# Design review: an antibody Fv against TusC

The binder covers a mostly helical surface of TusC, a sulfurtransferase complex subunit from Gammaproteobacteria. One helix and the loop that follows it run through the middle of the patch, with strands on one side and the end of a second helix on the other.

Target sequence: MTYSICIISTKSPYRGYSAKEALDTVMTSSSYNISTNLLLMGDGVYQIVAAQSPEQLSRKNLAALFKSLPLYGIEKVYVDETSLTERNLNAEQLLPNHEILTTAQLQTLLNKHNRILSF

Starting Fv: VH: QVQLVQSGAEVKKPGSSVKVSCKASGYTIEKLGFNWVRQAPGQGLEYLGIIILYLRLENYNEKFKGRVTITADKSTSTAYMELSSLRSEDTAVYYCARSVFPPQPLGPFDFVWGQGTMVTVSS VL: DVVMTQSPLSLPVTLGQPASISCRSSQSLLDWNGVTQLYWFQQRPGQSPRRLIYQVSNRFSGVPDRFSGSGSGTDFTLKISRVEAEDVGVYYCMQIYQLPYTFGQGTKLEIK

In silico complex, binder last:
């Protein structure tokens, strides 16, 4: 069974460095050839909101990092449905290459990983 | 350039523990992988495990699970491998080797080896 | 765990002649980027191992061009075009496709 890690990113892209640190961790893990998935929850869901509002994407480096994820073997980013609903966000507002998970699907995802790291 | 310097040879009795150190110099060790590999006299290389501090990740060869503990101290740039419940068949040279996170995904995943630490387990 | 199997385990060779070492993996080592994560190391008598080949066919810096690697899928080969006295030692293949990383048993190259 391939060793795998799930990175949960929970912080707004507008506060501190946690969002970038989570992405750096995903990229580092994939560079070590570890099967890696990224899950956005809580305020972390703001990280993937499309560049339709300049203030929501004031950090150009973060958008570039998300665009580079396929180079690291991460074809899609998982997003917590409950977190989107609580923040009045919908799928049309998100960058492409995401998958929105219900609570049951989220539990299934997490159970598939050997290690879970939260940011 | 990173150099790896390991602690000196050890003679241990069965049932005891040994802790081998590996000091990296010349770089920040945050993203380095510290790999531990051993080689019994006249035998091949055997992978023990890895620690990557940036990922908060330790991974062990299942064969040694429960007996091997790999740790690191970022402030001293030193990794440690501790093997417990020693047996005579644990007599080997223990190597640390660094693996470097490449700046891009297609670059070489490199191994630079320490000088080795002989651990002898005897009555 | 990925099992790495080398053959032969002992390889006597005449100076100046070619040598060929086989390594087989129990599964594909091809990662998501289309890179096959197979490495070769050389261990001279009394020394620590040193790097030779990364990602099947690429020589590390300082490795003579008489060393070459090839292969795909699960079958890999290290070749030395003209064996020199300094090539005596044990050669290991290693996968870094998945943790834990694993080595082949080693091939001891000796001069006849």
């Amino acid at each position: 069974m391939t060793y795998s890690i799930c990175i949960i990113s929970t912080k707004s892209p507008y506060r501190g460095y946690s969002a970038k640190e989570a992405l750096d961790t995903v990229m580092t893990s994939s560079s070590y050839n570890i099967s890696t998935n990224l899950l956005l929850m809580g305020d972390g869901v703001y990280q993937i909101v499309a560049a339709q509002s300049p203030e929501q994407l004031s950090r150009k480096n973060l958008a570039a990092l998300f665009k580079s994820l396929p180079l690291y073997g991460i074809e899609k980013v998982y997003v917590d449905e409950t977190s989107l609903t609580e923040r009045n966000l919908n799928a049309e507002q998100l960058l492409p290459n995401h998958e929105i998970l219900t609570t049951a699907q989220l539990q299934t995802l997490l159970n598939k990983h050997n290690r879970i790291l939260s940011f | 350039q990173v150099q790896l310097v390991q602690s000196g040879a050890e003679v241990k009795k069965p049932g005891s523990s040994v802790k081998v150190s590996c000091k990296a110099s010349g770089y920040t060790i945050e993203k380095l992988g510290f790999n531990w590999v051993r080689q019994a006299p006249g035998q091949g290389l055997e992978y023990l495990g890895i620690i990557i501090l940036y990922l908060r990740l330790e991974n062990y060869n299942e064969k040694f699970k429960g007996r091997v503990t790999i740790t690191a101290d970022k402030s001293t740039s030193t990794a440690y491998m501790e093997l417990s419940s020693l047996r005579s068949e644990d007599t080997a040279v223990y190597y640390c080797a660094r693996s470097v996170f490449p700046p891009q995904p297609l670059g070489p995943f490199d191994f630079v080896w320490g000088q080795g630490t002989m651990v002898t387990v005897s009555s | 765990d990925v099992v790495m199997t080398q053959s032969p385990l002992s390889l006597p060779v005449t100076l100046g002649q070619p040598a060929s070492i086989s390594c087989r993996s129990s599964q594909s080592l091809l990662d998501w980027n289309g890179v096959t994560q197979l490495y070769w190391f050389q261990q001279r008598p009394g020394q620590s191992p040193r790097r030779l080949i990364y990602q099947v066919s690429n020589r590390f810096s300082g490795v003579p061009d008489r060393f070459s690697g090839s292969g795909s899928g699960t079958d890999f080969t290290l070749k030395i075009s003209r064996v020199e006295a300094e090539d005596v030692g044990v050669y290991y293949c290693m996968q870094i496709y998945q943790l834990p990383y694993t080595f082949g048993q080693g091939t001891k190259l000796e001069i006849k």

Binder residues carry H: or L: for the heavy or light chain, and target residues have no prefix. Numbering is sequential along each chain, not by an antibody scheme.

The central helix presents Asp24, Thr25, Thr28, Ser29, Ser31 and Tyr32, followed by Asn33 and Ile34 in the loop. Tyr3 and the strand residues Ile5, Arg115 and Leu117 form one flank, and the stretch from Pro70 to Glu75 forms the other. Every structure and outcome here is a computed view of the interface, not a laboratory measurement.

## CDR-L1 and CDR-H3 at the end of the central helix

Step 1 puts L:D31K on the binder, and predicted affinity increases relative to the starting design. The aspartate in CDR-L1 only grazes Asn33, whereas the lysine lies against it. L:Gln37 also gains contact and a hydrogen bond with Asn33, while L:Tyr97 loses its backbone hydrogen bond there and H:Arg56 comes near the like-charged Arg115. The closer fit around Asn33 plausibly outweighs those costs. This variant becomes the current lead.

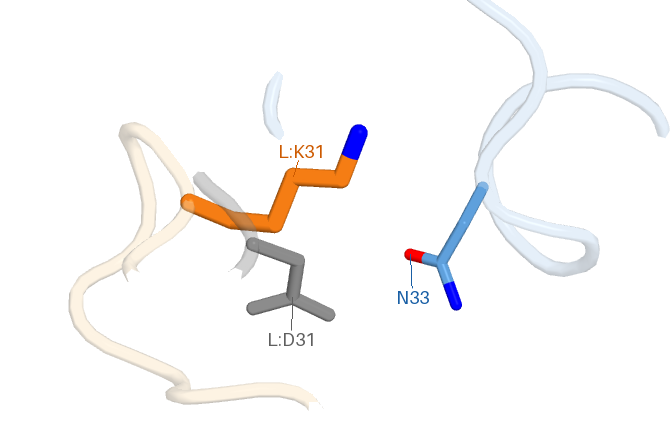
L:D31K beside Asn33, with the old side chain in gray, the new one in orange and the target's residue in blue. Dashes in these pictures mark polar contacts in a single prediction; the description keeps to bonds found in a majority of the models.

Step 2, H:F109L, probably boosts affinity, according to the model. The phenylalanine in CDR-H3 touches Ser31 and Tyr32, and leucine keeps only Tyr32. Nearby, H:Leu106 gains contact with Leu71. The smaller hydrophobic side chain may let the loop settle more comfortably while still covering the target's ring. The edit is carried forward.

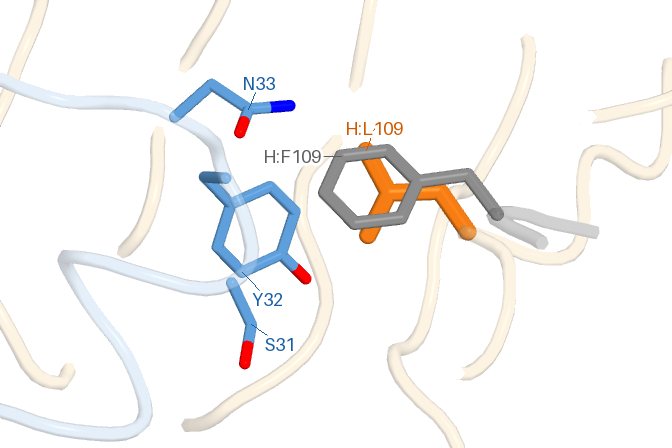
H:F109L with the target's Ser31, Tyr32 and Asn33.

## CDR-H2, CDR-H1 and CDR-L1 across the helix and its flanks

In step 3, H:R56W is predicted to bind about as well as the current lead, which stays unchanged. Both residues make a backbone hydrogen bond with Arg115, and tryptophan also leans on Leu117. The bond survives a very different side chain, and the added hydrophobic contact brings no evident benefit.

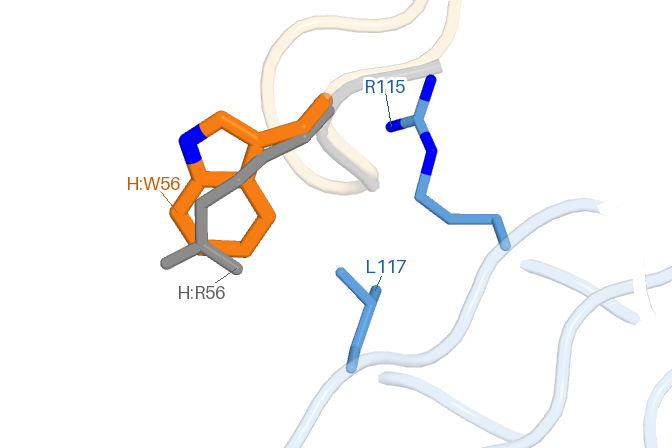
H:R56W with the target's Arg115 and Leu117.

Step 4, H:Y54H, is modelled as an affinity-reducing change and is set aside. The tyrosine in CDR-H2 lies along the central helix, covering Thr25 and Thr28 and hydrogen-bonding to Asp24. Histidine retains only Thr28. The salt bridge from H:Lys31 to Asp24 also disappears, as do the contacts of H:Leu106 with Leu71 and L:Asn33 with Gly73. The smaller, more polar ring seems unable to span the same length of helix.

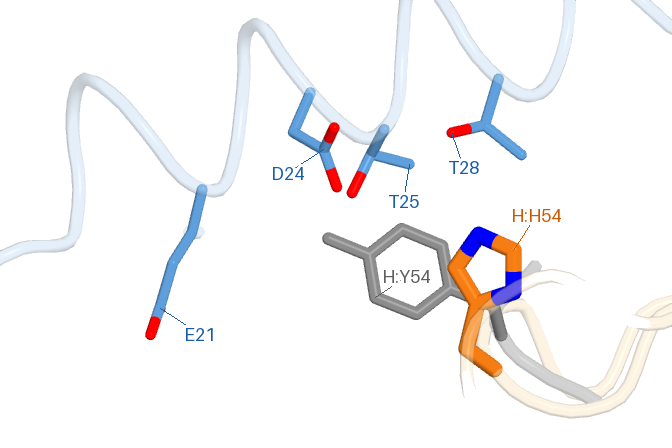
H:Y54H with the target's Glu21, Asp24, Thr25 and Thr28.

In step 5, the binder carrying H:G33R falls far short of the current lead in predicted binding, and the edit is dropped. The glycine in CDR-H1 makes a backbone hydrogen bond with Tyr32. With arginine, the model cannot place the binder reliably, so there are no new contacts to interpret. A likely reason is that such a long, charged side chain has no room so close to Tyr32.

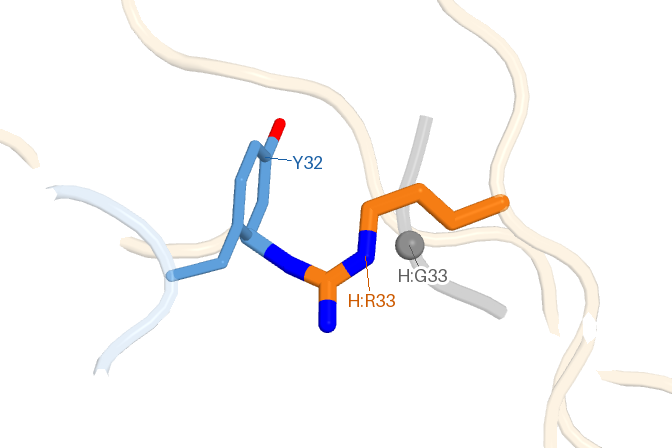
H:G33R with the target's Tyr32.

Step 6 introduces L:N33T, with predicted affinity roughly matching that of the current lead. The binder's asparagine rests against Leu71 and Gly73 and hydrogen-bonds to the Leu71 backbone. Threonine only brushes Pro70 and Gly73, but neighbouring L:Trp32 gains a hydrogen bond to the Gly73 backbone, which may compensate. The lead keeps asparagine.

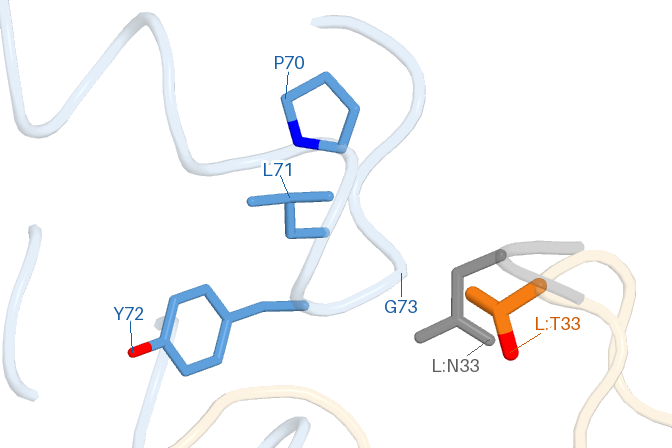
L:N33T with the target's Pro70, Leu71, Tyr72 and Gly73.

For step 7, the model indicates that H:Y54T probably lowers affinity. Threonine hardly reaches Thr28 and gives up the tyrosine's contacts with Asp24 and Thr25. H:Leu55 picks up Thr25, but the salt bridge from H:Lys31 to Asp24 is lost again. As with histidine, a shorter side chain appears to leave the helix poorly covered, and tyrosine stays.

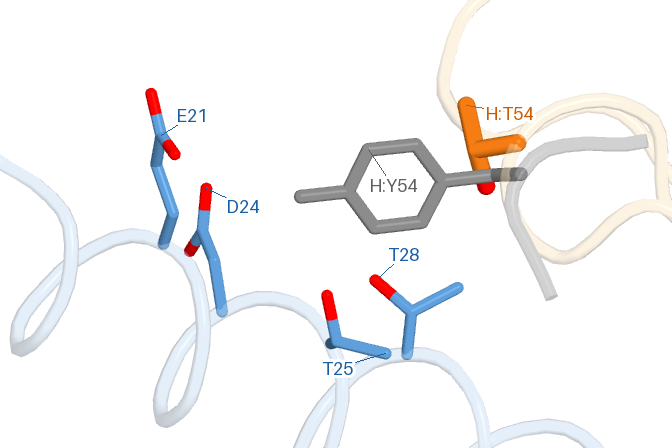
H:Y54T with the target's Glu21, Asp24, Thr25 and Thr28.

As a variant of the current lead, H:E58N in step 8 is expected to be about equally effective, and it is not adopted. Neither residue at this CDR-H2 position makes a lasting contact with the target. H:Leu106 loses Leu71, which suggests that this contact alone has little influence on the outcome.

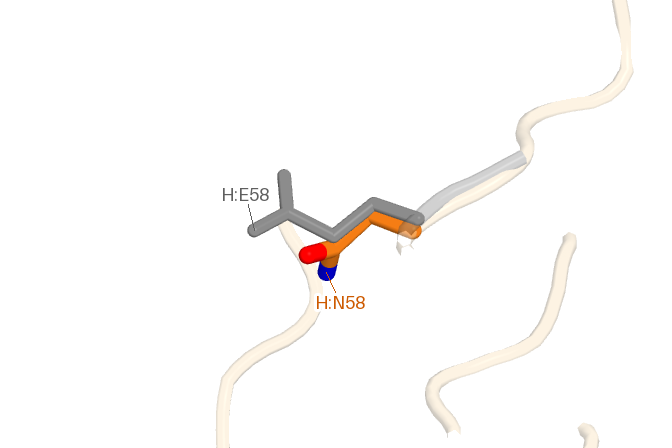
H:E58N, with no target residue close enough to be drawn.

Step 9, H:I52E, is an affinity-reducing change in the modelled complex. Glutamate still lies against Tyr32, as isoleucine does, but H:Lys31 loses its backbone hydrogen bond with that residue and H:Leu106 loses Leu71. Partly burying a carboxylate beside an aromatic ring is probably costly, since it gives up water without gaining a charged partner. Isoleucine is retained.

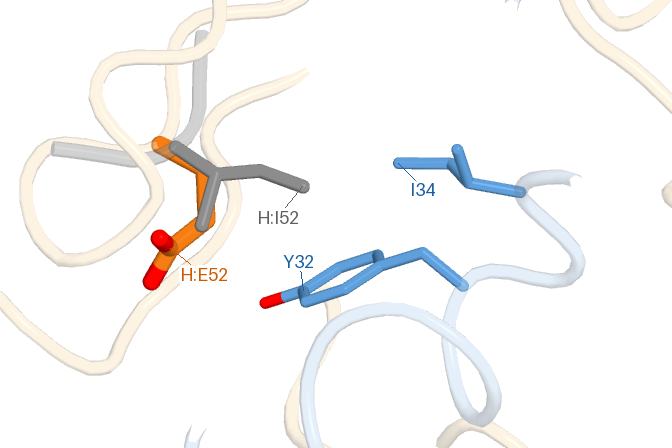
H:I52E with the target's Tyr32 and Ile34.

With H:I52P in step 10, the binder is predicted to underperform the current lead by a wide margin. Proline also touches Tyr32, but the contacts of CDR-H2 shift around it. H:Tyr54 loses Asp24, Thr25 and Thr28, while H:Leu57 gains Ser29 and H:Glu58 gains a backbone hydrogen bond and a salt bridge with Arg115. Proline's constrained backbone likely reshapes the loop, and the new contacts do not seem to repay the loss along the helix. The edit is dropped.

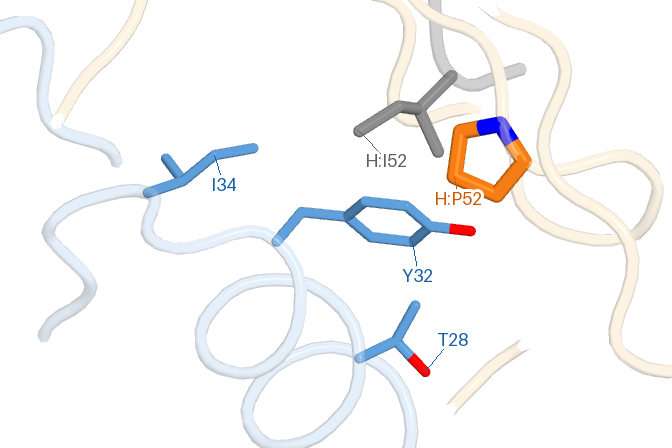
H:I52P with the target's Thr28, Tyr32 and Ile34.

Step 11 places L:N33S on the binder, and computed affinity is about level with the current lead. Serine gives up the asparagine's hold on Leu71 and only skims Gly73, while L:Lys31 gains a hydrogen bond to the backbone of the target's Asn33. Together with the threonine result, this suggests that the position accepts various small polar residues. The lead is unchanged.

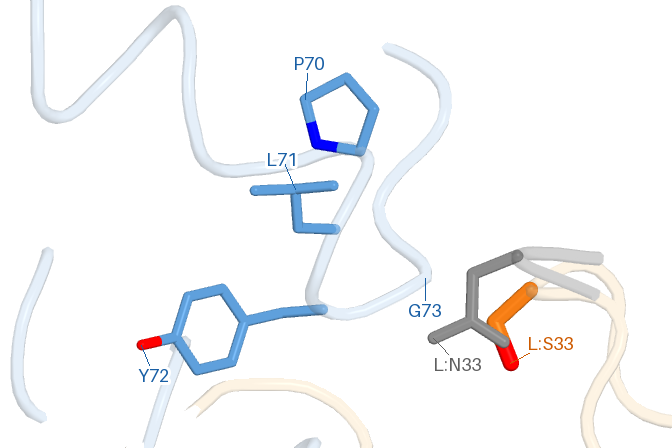
L:N33S with the target's Pro70, Leu71, Tyr72 and Gly73.

## The heavy chain around Tyr32 and Ile34

Per the model, H:S99R in step 12 probably lowers affinity. The serine at the base of CDR-H3 makes a backbone hydrogen bond with Tyr32. Arginine instead lies against Tyr32 and hydrogen-bonds to Ser31. H:Pro103 gains Ser31, but H:Phe101 loses Thr28 and Ser31, and H:Leu106 loses Leu71. The bulky side chain appears to make its own contacts by displacing the rest of the loop. Serine stays.

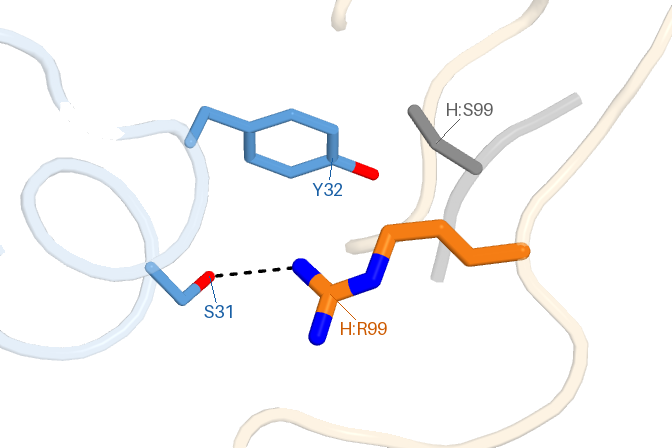
H:S99R with the target's Ser31 and Tyr32.

In step 13, H:L57D is predicted to be about as effective a binder as the current lead. Leucine sits on a hydrophobic patch of Tyr3, Ile5 and Ile34. Aspartate leaves the isoleucines but stays against Tyr3, hydrogen-bonds to it and forms a salt bridge with Arg115. Polar contacts seem to replace hydrophobic ones evenly, perhaps because this carboxylate, unlike the one tried in place of H:Ile52, finds a charged partner. The lead keeps leucine.

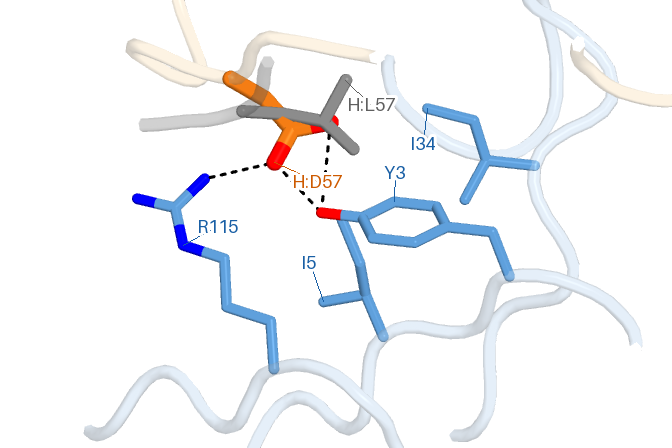
H:L57D with the target's Tyr3, Ile5, Ile34 and Arg115.

Step 14, H:I50V, is computed to be an affinity-reducing change and is not kept. Isoleucine reaches Tyr32, whereas valine, one carbon smaller, has no consistent contact with the target. H:Leu106 also loses Leu71. Even this conservative edit probably opens a gap in the hydrophobic wall around Tyr32.

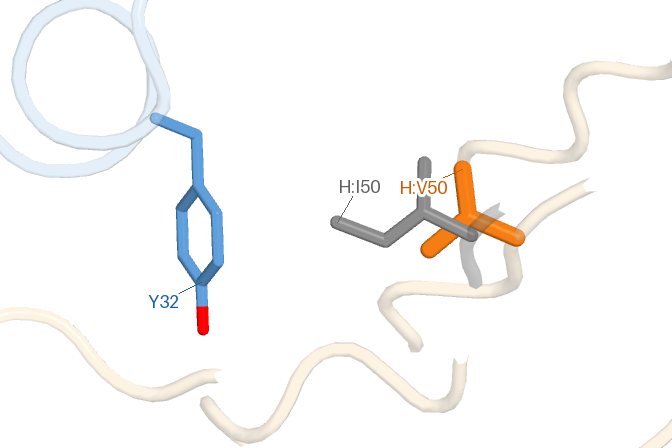
H:I50V with the target's Tyr32.

In step 15, the binder carrying H:G33S roughly matches the current lead in predicted binding. Where glycine offers a backbone hydrogen bond, serine both touches Tyr32 and hydrogen-bonds to it. H:Lys31 loses its bonds to Asp24 and Tyr32, and H:Tyr54 loses its hydrogen bond to Asp24. A small side chain apparently fits here, and the result hints that H:Tyr54 matters more for covering the helix than for its hydrogen bond. Glycine remains in the lead.

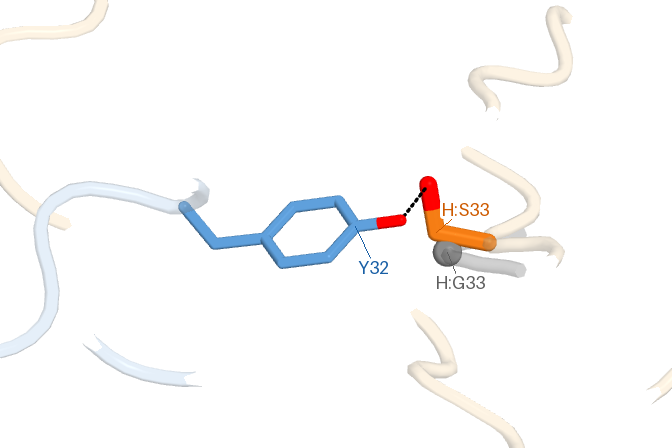
H:G33S with the target's Tyr32.

Step 16 introduces H:F101P, and predicted affinity rises relative to the current lead. The phenylalanine in CDR-H3 rests on Thr28 and Ser31, whereas proline sits against Tyr32. Proline may help by adding to the enclosure of that ring or by stiffening the loop, though the contacts cannot separate these explanations. The edit is carried forward.

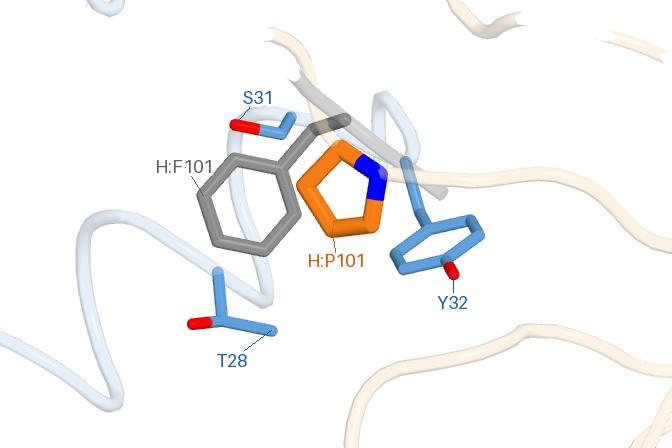
H:F101P with the target's Thr28, Ser31 and Tyr32.

Step 17, H:V100E, probably does not alter affinity, according to the model. Valine and glutamate each make only glancing contact with Tyr32, so the added charge likely stays outside the close-fitting part of the interface. The lead keeps valine.

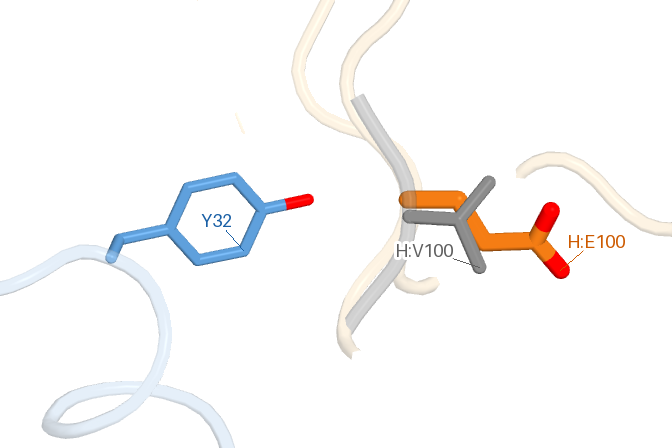
H:V100E with the target's Tyr32.

## The interface as a whole

The best design of the series is the lead from step 16, which combines L:D31K, H:F109L and H:F101P. It is predicted to bind far better than the starting design, and its interface is modelled with confidence.

Final Fv: VH: QVQLVQSGAEVKKPGSSVKVSCKASGYTIEKLGFNWVRQAPGQGLEYLGIIILYLRLENYNEKFKGRVTITADKSTSTAYMELSSLRSEDTAVYYCARSVPPPQPLGPLDFVWGQGTMVTVSS VL: DVVMTQSPLSLPVTLGQPASISCRSSQSLLKWNGVTQLYWFQQRPGQSPRRLIYQVSNRFSGVPDRFSGSGSGTDFTLKISRVEAEDVGVYYCMQIYQLPYTFGQGTKLEIK

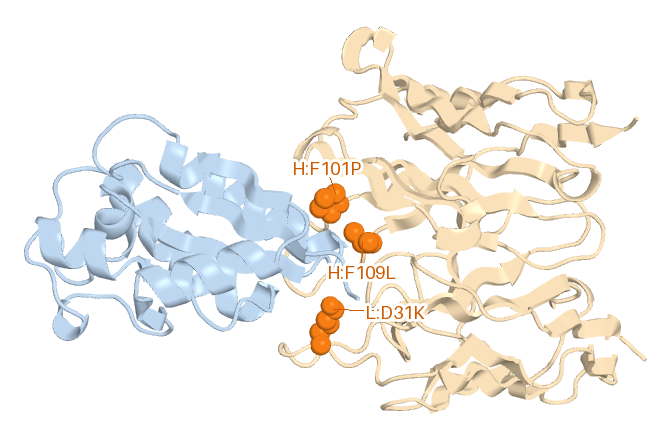
The whole final complex, with the target in pale blue, the binder in pale orange and the side chains that differ from the start as orange spheres.

The predictions favor, above all, a snug and largely hydrophobic enclosure for Tyr32. H:Ile50 and H:Ile52 supply aliphatic side chains long enough to reach it, while H:Pro101 and H:Leu109 are each preferred to phenylalanine. The residues that hydrogen-bond to Tyr32 from H:33 and H:99 appear best kept small: glycine or serine at the first, and serine at the second. Along the helix, the predictions favor the long aromatic side chain of H:Tyr54, and beside the target's Asn33 they favor lysine over aspartate at L:31.

The flanks look more permissive. L:33 accepts small polar residues, H:57 takes leucine or aspartate, and the edits tried at H:56, H:58 and H:100 leave predicted affinity about level. The changes to avoid are arginine at H:33 or H:99, glutamate or proline at H:52, and shorter side chains at H:50 or H:54.